# Fitting a minibinder to a prepilin peptidase

A tryptophan on one of the target's helices lay against both a loop and a helix of the starting minibinder. The target was a prepilin type IV endopeptidase domain-containing protein from Actinomycetes. Computation, rather than experiment, supplied every structure and binding outcome described here.

Target sequence: MILEILAIAFFAKIAWYDIRTQMIKNSDLLATGLILLMLYWRNWLISFLNFTIYLMLYFISQRKLGEGDLKLSIICTLPLSSFFQLMHAVTITWLIGGVFALFKPKASFAFAPFMILGTVLAKFSIP

Starting binder: SPYSSLSEEEKAELIAELTEEIPEQIEIAAAFFAEVPDESAEAEEEAKEEHGDENESFSQSPPAEGLVLFAVLFTKIDALVSVLAA

The two are predicted to dock like this:
């Protein structure tokens, strides 16, 4: 229970800091990653697949995806236990981000909140 | 799944269509990004100037059209995975 609350708090911290600055603190990634590994180490393959997906997107986009988002992808899907949950999380992230981009006046925006939101929605809407 | 009511012939046809469309969508996205000016370096420098901490990493959405192209890509991939599971 305490570790789960800390994980939620760190996700919120990462999302909020990213919205304000378009930066992700490496220390927050490390702390969150350690907490998520203590809770969900058994899901490490899902985390590896998520990182692989985002690495491919990073190169396909000609590095238009931030390095901080790539680092976040290593850990953010640890709470997900199945390939189906992972694919839904990724799809939700990019769909919600895509809809938001249609209404956003800026050329780029903080992406970590959508990655975190996709994970949260996939975990709790797909048992 | 929403695909479980399909006949085996209908599933095979949808799988074939999606298998062709996914590589095409990747090529469309790649072609778009090949034409985009390198504005991300400017955005990253601007963010670093405002918050320039060595222990921070830049976070950035792709340009809106590229983001939509990836959204379409993952919608097609998710559909293919769902049909294969049905």
């Amino acid at each position: 229970m305490i570790l789960e609350i800390l994980a939620i708090a760190f996700f919120a911290k990462i999302a909020w800091y990213d919205i304000r600055t378009q930066m992700i603190k490496n220390s927050d990634l490390l702390a969150t990653g350690l907490i998520l590994l203590m809770l969900y180490w058994r899901n490490w393959l899902i985390s590896f697949l998520n990182f692989t997906i985002y690495l491919m997107l990073y190169f396909i986009s000609q590095r238009k995806l931030g390095e901080g988002d790539l680092k976040l992808s290593i850990i953010c899907t640890l709470p997900l236990s199945s390939f189906f949950q992972l694919m839904h999380a990724v799809t939700i992230t990019w769909l919600i981000g895509g809809v938001f981009a249609l209404f956003k006046p800026k050329a780029s925006f903080a992406f970590a909140p959508f990655m975190i939101l996709g994970t949260v929605l996939a975990k709790f809407s797909i048992p | 799944s929403p695909y479980s009511s399909l006949s085996e012939e209908e599933k095979a046809e949808l799988i074939a269509e999606l298998t062709e469309e996914i590589p095409e969508q990747i090529e469309i996205a790649a072609a778009f990004f090949a034409e985009v000016p390198d504005e991300s370096a400017e955005a990253e420098e601007e963010a670093k100037e405002e918050h320039g901490d060595e222990n921070e990493s830049f976070s950035q959405s792709p340009p809106a059209e590229g983001l939509v192209l990836f959204a379409v890509l993952f919608t097609k991939i998710d559909a293919l995975v769902s049909v294969l599971a049905a």

The binder's first helix reached target Lys64, a short strand and loop ran past target Asp18 and Asp69, and the third helix crossed that tryptophan, Trp94. Each candidate carried edits to the best binder so far, called the reference.

## The central loop and first helix

The first candidate changed alanine 43 to asparagine and serine 61 to alanine, and was predicted to perform better than the start. Ala61 gave up a side-chain hydrogen bond to target Phe109, kept the backbone pairing and added contact with target Phe111. Asn43 only grazed the target, so nonpolar packing at 61 seemed the likelier cause, though neither edit was isolated. Both entered the reference.

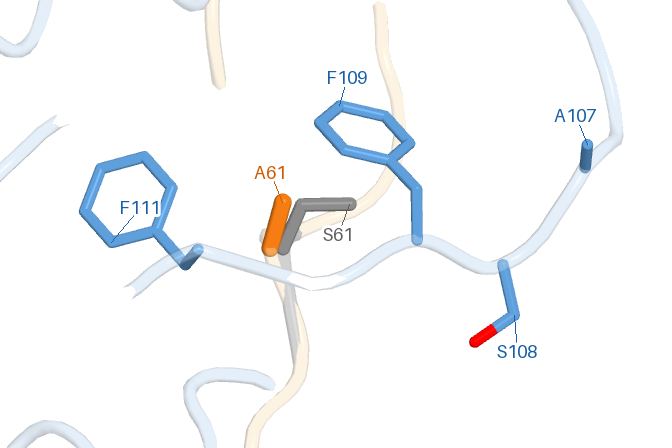
Serine 61 to alanine near target Phe109 and Phe111, with the old side chain gray, the new orange and target residues blue. Throughout, dashed lines are the polar contacts of just the one model drawn; the text follows the consensus of the predictions, so the two can differ.

Lysine 48 to arginine, glutamine 60 to glutamate and aspartate 78 to glutamate tied with the reference in predicted binding. Arg48 still touched target Met23. Glu60 lost a hydrogen bond to the target's Lys64 backbone while Glu78 gained one to target Thr91, possibly an even trade.

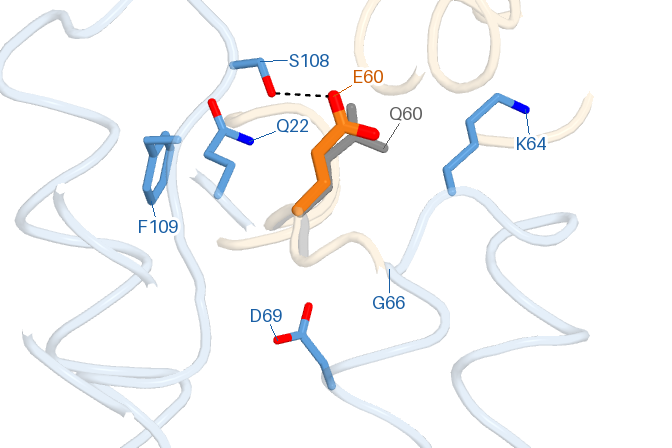
Glutamine 60 to glutamate near target Lys64, Gly66 and Asp69.

Modeling suggested that with phenylalanine 33 to asparagine, glutamine 60 to glutamate and glutamate 65 to lysine, the binder lost affinity. Target Lys64 lost both the ring's packing and the glutamine's hydrogen bond, which may have loosened this edge. Position 65 made no lasting contact either way.

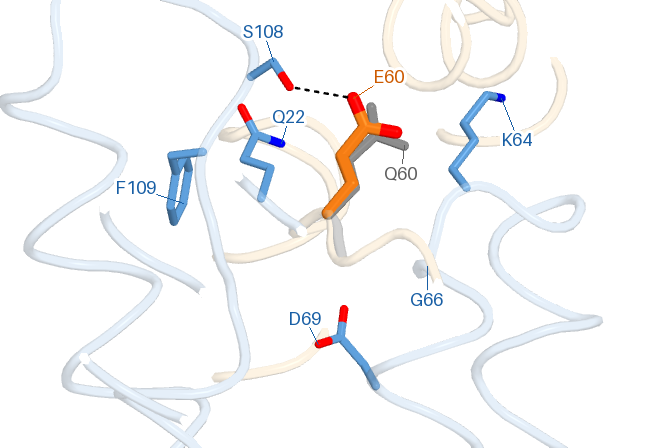
Glutamine 60 to glutamate beside target Lys64, Asp69 and Ser108.

Phenylalanine 33 to asparagine was tried with asparagine 55 to aspartate and valine 81 to leucine; modeled binding dropped. Asp55 stayed bonded to target Asn26, and Leu81 added target Phe84 and Met87, apparently without making up for the missing ring.

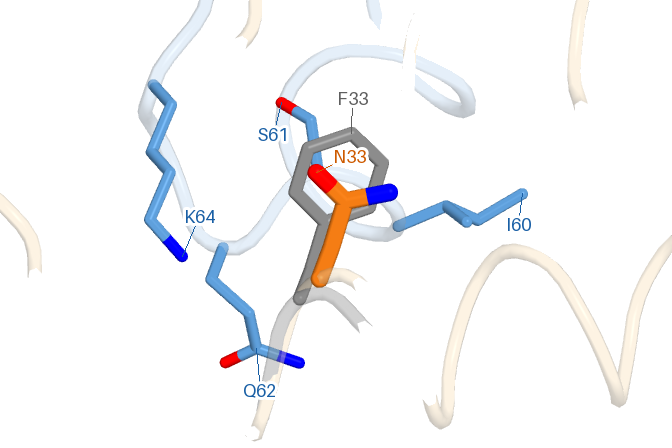
Phenylalanine 33 to asparagine near target Ser61 and Lys64.

Given serine 59 to asparagine and proline 62 to lysine, expected binding was greatly diminished. Ser59 had hydrogen-bonded to target Asp18, Asp69 and the Phe111 backbone. Asn59 kept the aspartates but lost that backbone bond, while Lys62 traded contact with target Trp94 for new ones, including a salt bridge to target Asp69. Crowding, or losing proline's rigidity, may have outweighed the gains.

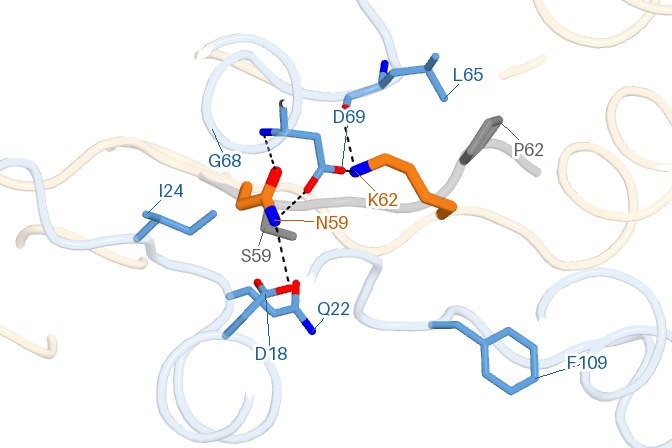
Serine 59 to asparagine and proline 62 to lysine near target Asp18, Leu65 and Asp69.

The candidate pairing phenylalanine 33 to asparagine with glutamine 60 to glutamate was predicted to perform far worse than the reference. Packing and a hydrogen bond at target Lys64 again disappeared. The contacts did not explain why the penalty was larger without Lys65.

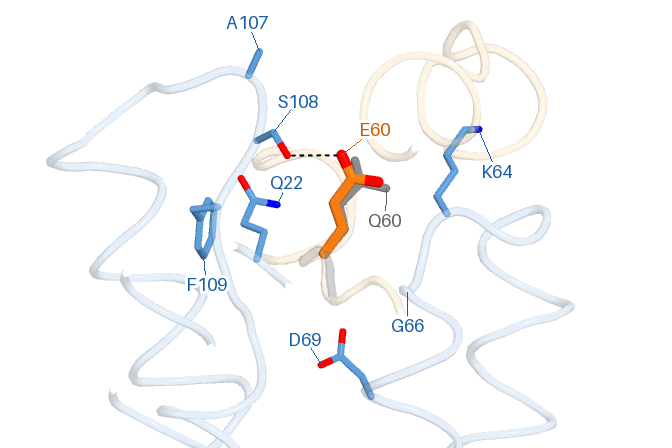
Glutamine 60 to glutamate among target Gln22, Lys64 and Ser108.

## The strand and its flanking contacts

Against phenylalanine 33 to glutamine, glutamate 56 to tyrosine and phenylalanine 70 to tyrosine, the reference held a large predicted advantage. Gln33 lost packing against target Lys64, Tyr56 lacked the hydrogen bond to target Tyr17, and Tyr70 left target Ser61. Its hydroxyl may also have suited the nonpolar surroundings poorly, but the effects could not be separated.

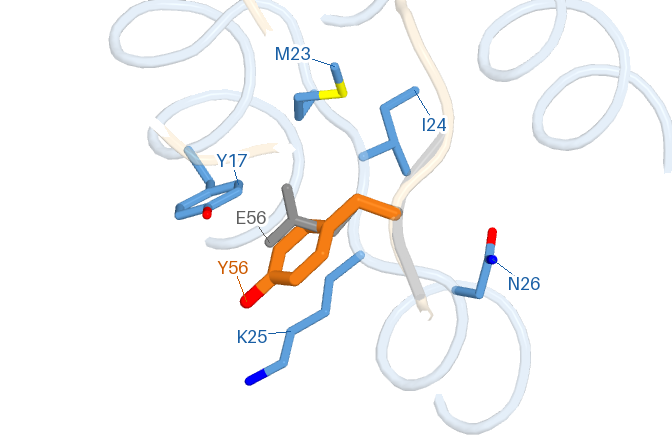
Glutamate 56 to tyrosine near target Tyr17, Met23 and Lys25.

Modeling suggested a large loss of affinity upon changing asparagine 43 to glutamine, serine 59 to lysine and phenylalanine 70 to valine. Lys59 formed salt bridges with target Asp18 and Asp69, yet binder Asn55 came away from target Asn26, as though the long side chain had displaced the neighboring backbone. Val70 fell short of target Ile60 and Ser61, and Gln43 made no lasting contact.

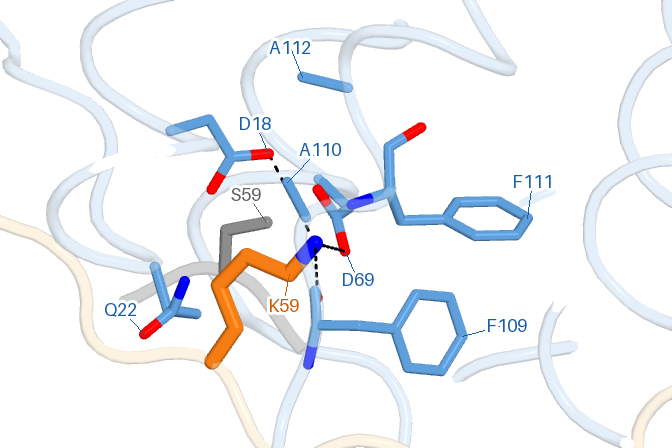
Serine 59 to lysine near target Asp18, Gln22 and Asp69.

Glutamate 56 to serine, alanine 64 to glutamine and valine 68 to aspartate were tried together; modeled binding held steady. Ser56 let go of target Tyr17 and Lys25, suggesting those contacts were dispensable. Gln64 picked up target Leu102 as Asp68 released it, perhaps compensating.

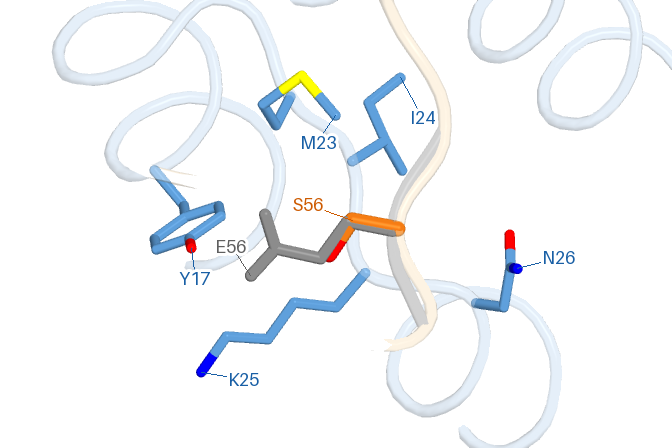
Glutamate 56 to serine beside target Tyr17, Met23 and Lys25.

Given phenylalanine 33 to asparagine and lysine 48 to arginine, expected binding was diminished. Arg48 preserved contact with target Met23 and had appeared in a tie, so the ring's lost packing was again the likelier cause.

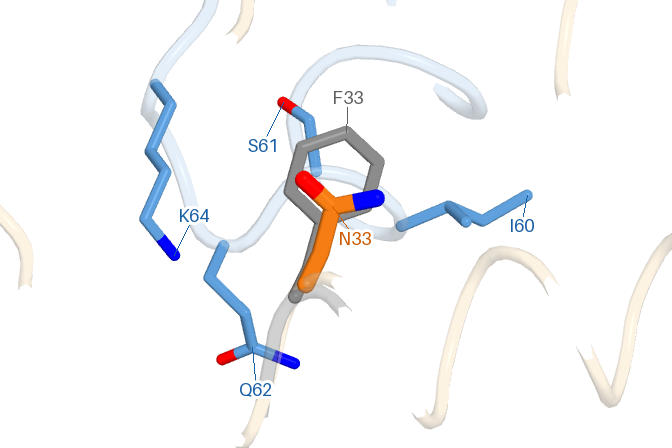
Phenylalanine 33 to asparagine beside target Ile60, Ser61 and Lys64.

The candidate with alanine 47 to glutamate and alanine 61 to glycine was predicted to perform worse than the reference. Glu47 lost a light touch on target Thr21 through Met23. Gly61 kept its backbone pairing but had no methyl group to lay against target Phe109 and Phe111, and may have made the loop more flexible.

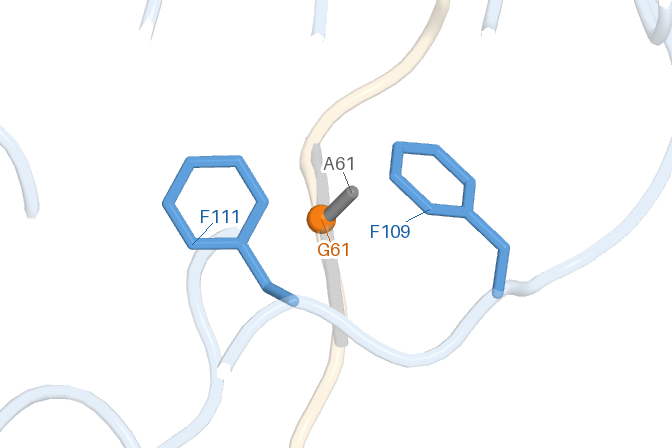
Alanine 61 to glycine near target Phe109 and Phe111.

## The third helix and the segment leading into it

Serine 59 to asparagine, aspartate 78 to phenylalanine and valine 81 to phenylalanine left the reference far ahead in predicted binding. Both new rings reached target Met87, but the hydrogen bond to target His88 vanished. Asn59 again pressed against the target's aspartates and lost the bond to its Phe111 backbone, consistent with a site too tight for an amide.

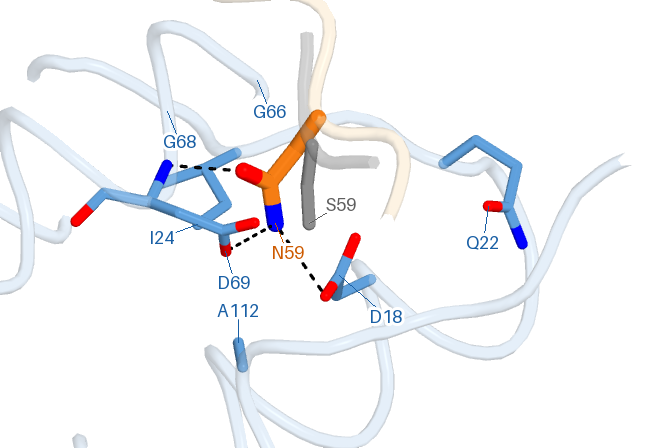
Serine 59 to asparagine among target Asp18, Ile24 and Asp69.

Modeling suggested that lysine 48 to tryptophan with leucine 67 to tyrosine cost much affinity. Trp48 still met target Met23, although binder Phe58 no longer did. Tyr67 kept leucine's place over target Gly97 and Gly98 and added target Ala101 and Phe111. Glycines let helices approach closely, so a bulky ring may have been a poor fit.

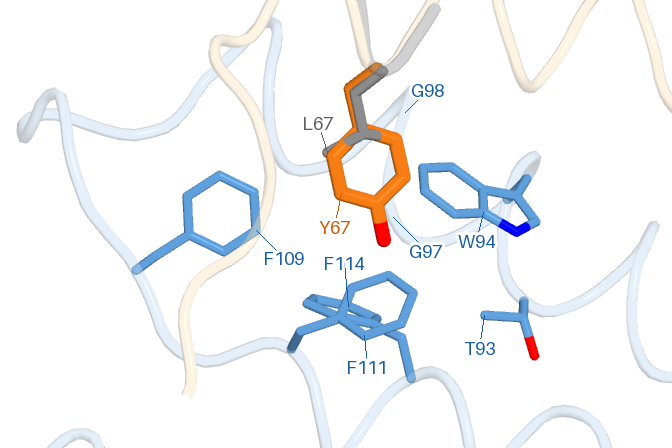
Leucine 67 to tyrosine near target Trp94, Gly97 and Gly98.

Proline 37 to valine, alanine 61 to leucine and aspartate 78 to glutamine were tried next; modeled binding dropped sharply. Leu61 reached further, to target Gly97, Ala101 and Phe114, but binder Gln60 lost hydrogen bonds to target Gly66 and Ser108, suggesting a displaced loop. Gln78 also lost the bond to target His88, and Val37 a glancing contact with target Lys64.

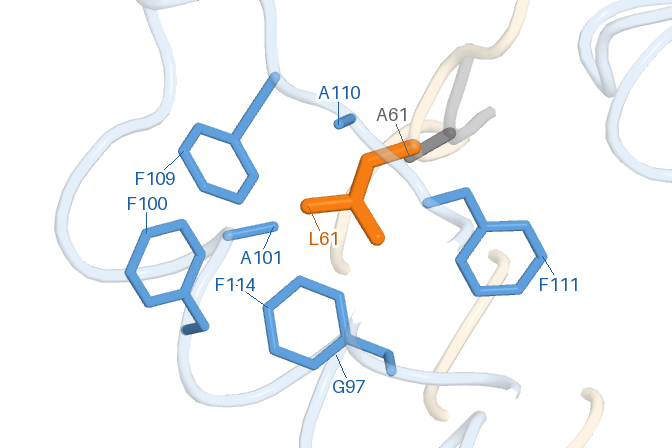
Alanine 61 to leucine among target Ala101, Phe109, Phe111 and Phe114.

Given asparagine 55 to aspartate and aspartate 78 to glutamate, expected binding was essentially unaltered. Asp55 retained backbone pairing with target Asn26 but lost the side-chain bond. Glu78 kept target His88 and added a bond to target Thr91, with no evident net benefit.

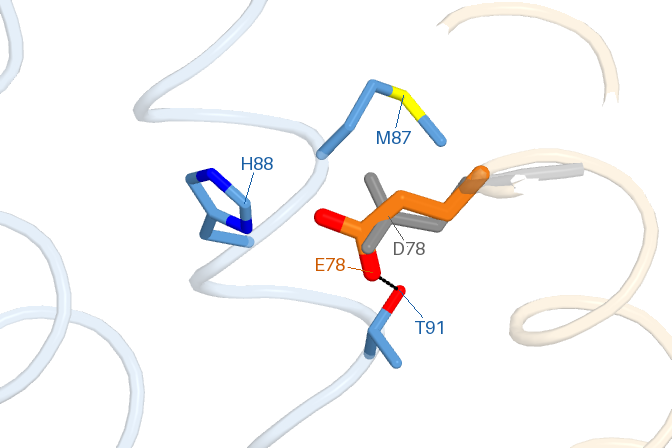
Aspartate 78 to glutamate near target Met87, His88 and Thr91.

The candidate with valine 36 to alanine, lysine 48 to arginine and leucine 67 to valine was predicted to perform better than the reference. Val67 released target Phe109 but still covered target Trp94, Gly97 and Gly98. Ala36 eased away from target Lys64, Arg48 stayed on target Met23, and binder Phe33 gained target Ile60. Smaller side chains may have improved the seating, though no edit was isolated. All three were carried forward.

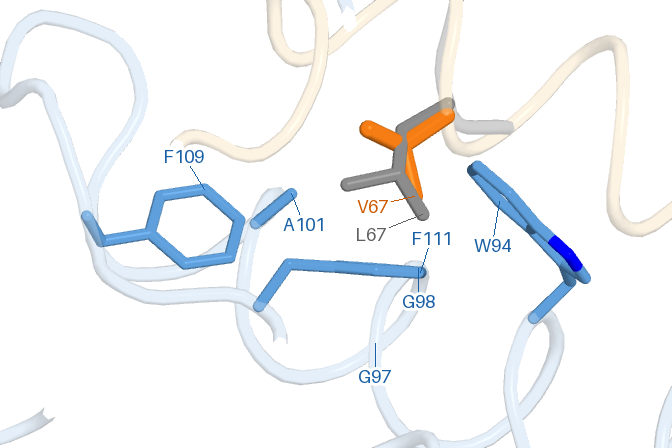
Leucine 67 to valine near target Trp94, Gly97, Gly98 and Phe109.

Against glutamate 56 to leucine, phenylalanine 58 to tyrosine and alanine 61 to glycine, the new reference had the predicted advantage. Leu56 could not hydrogen-bond to target Tyr17, and Tyr58 lost touch with target Gln22. Gly61 again surrendered packing against target Phe109 and Phe111, a plausible cause shared with the earlier glycine candidate.

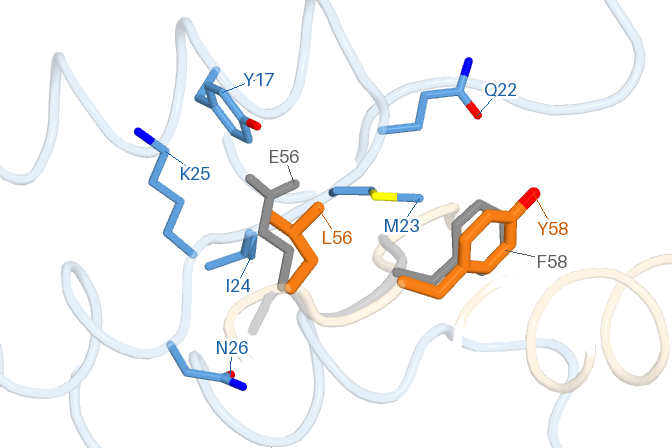
Phenylalanine 58 to tyrosine and glutamate 56 to leucine near target Tyr17, Gln22 and Met23.

Modeling suggested that with phenylalanine 33 to aspartate, serine 59 to valine and phenylalanine 74 to leucine, affinity fell steeply. Val59 had no hydroxyl to offer target Asp18 and Asp69. Asp33 left target Ile60, and Leu74 no longer reached target Ile53, Leu57 or Met87. Any of these losses could have contributed.

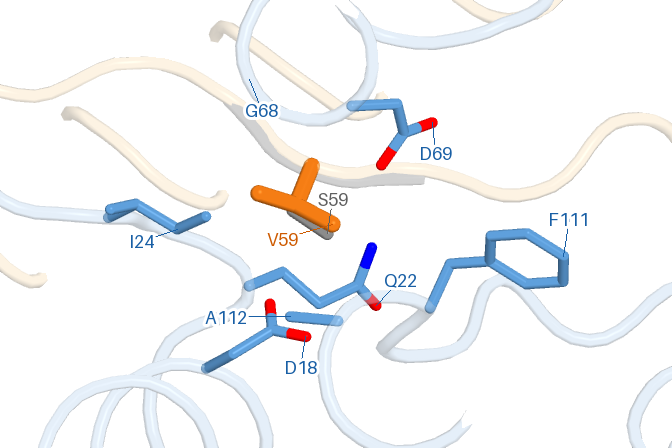
Serine 59 to valine near target Asp18, Asp69 and Phe111.

## The whole interface

The best design overall combined valine 36 to alanine, alanine 43 to asparagine, lysine 48 to arginine, serine 61 to alanine and leucine 67 to valine. It was predicted to bind better than the start, with a confidently modeled interface.

Final binder: SPYSSLSEEEKAELIAELTEEIPEQIEIAAAFFAEAPDESAENEEEAREEHGDENESFSQAPPAEGVVLFAVLFTKIDALVSVLAA

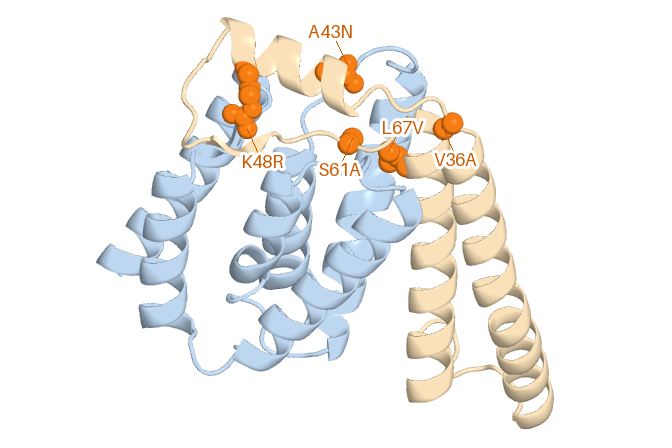
The final complex, with the target pale blue, the binder pale orange and side chains differing from the start as orange spheres.

The predictions favored a binder whose residues 55 to 61 paired with the target's backbone, with serine at 59 bridging target Asp18 and Asp69 and alanine at 61 against target Phe109 and Phe111. They favored phenylalanine at 33, a compact nonpolar residue at 67 over the target's glycines, and retaining Phe70 and Phe74 against target Trp94. Position 48 accepted lysine or arginine, and 78 either acidic residue facing target His88.

Because edits always came in groups, the things to avoid remained inferences: replacing Ser59, even with a complementary charge; a polar residue at 33; glycine or leucine at 61; and a bulky ring at 67. Around the central loop, the predictions favored small side chains that fitted over large ones that touched more of the target.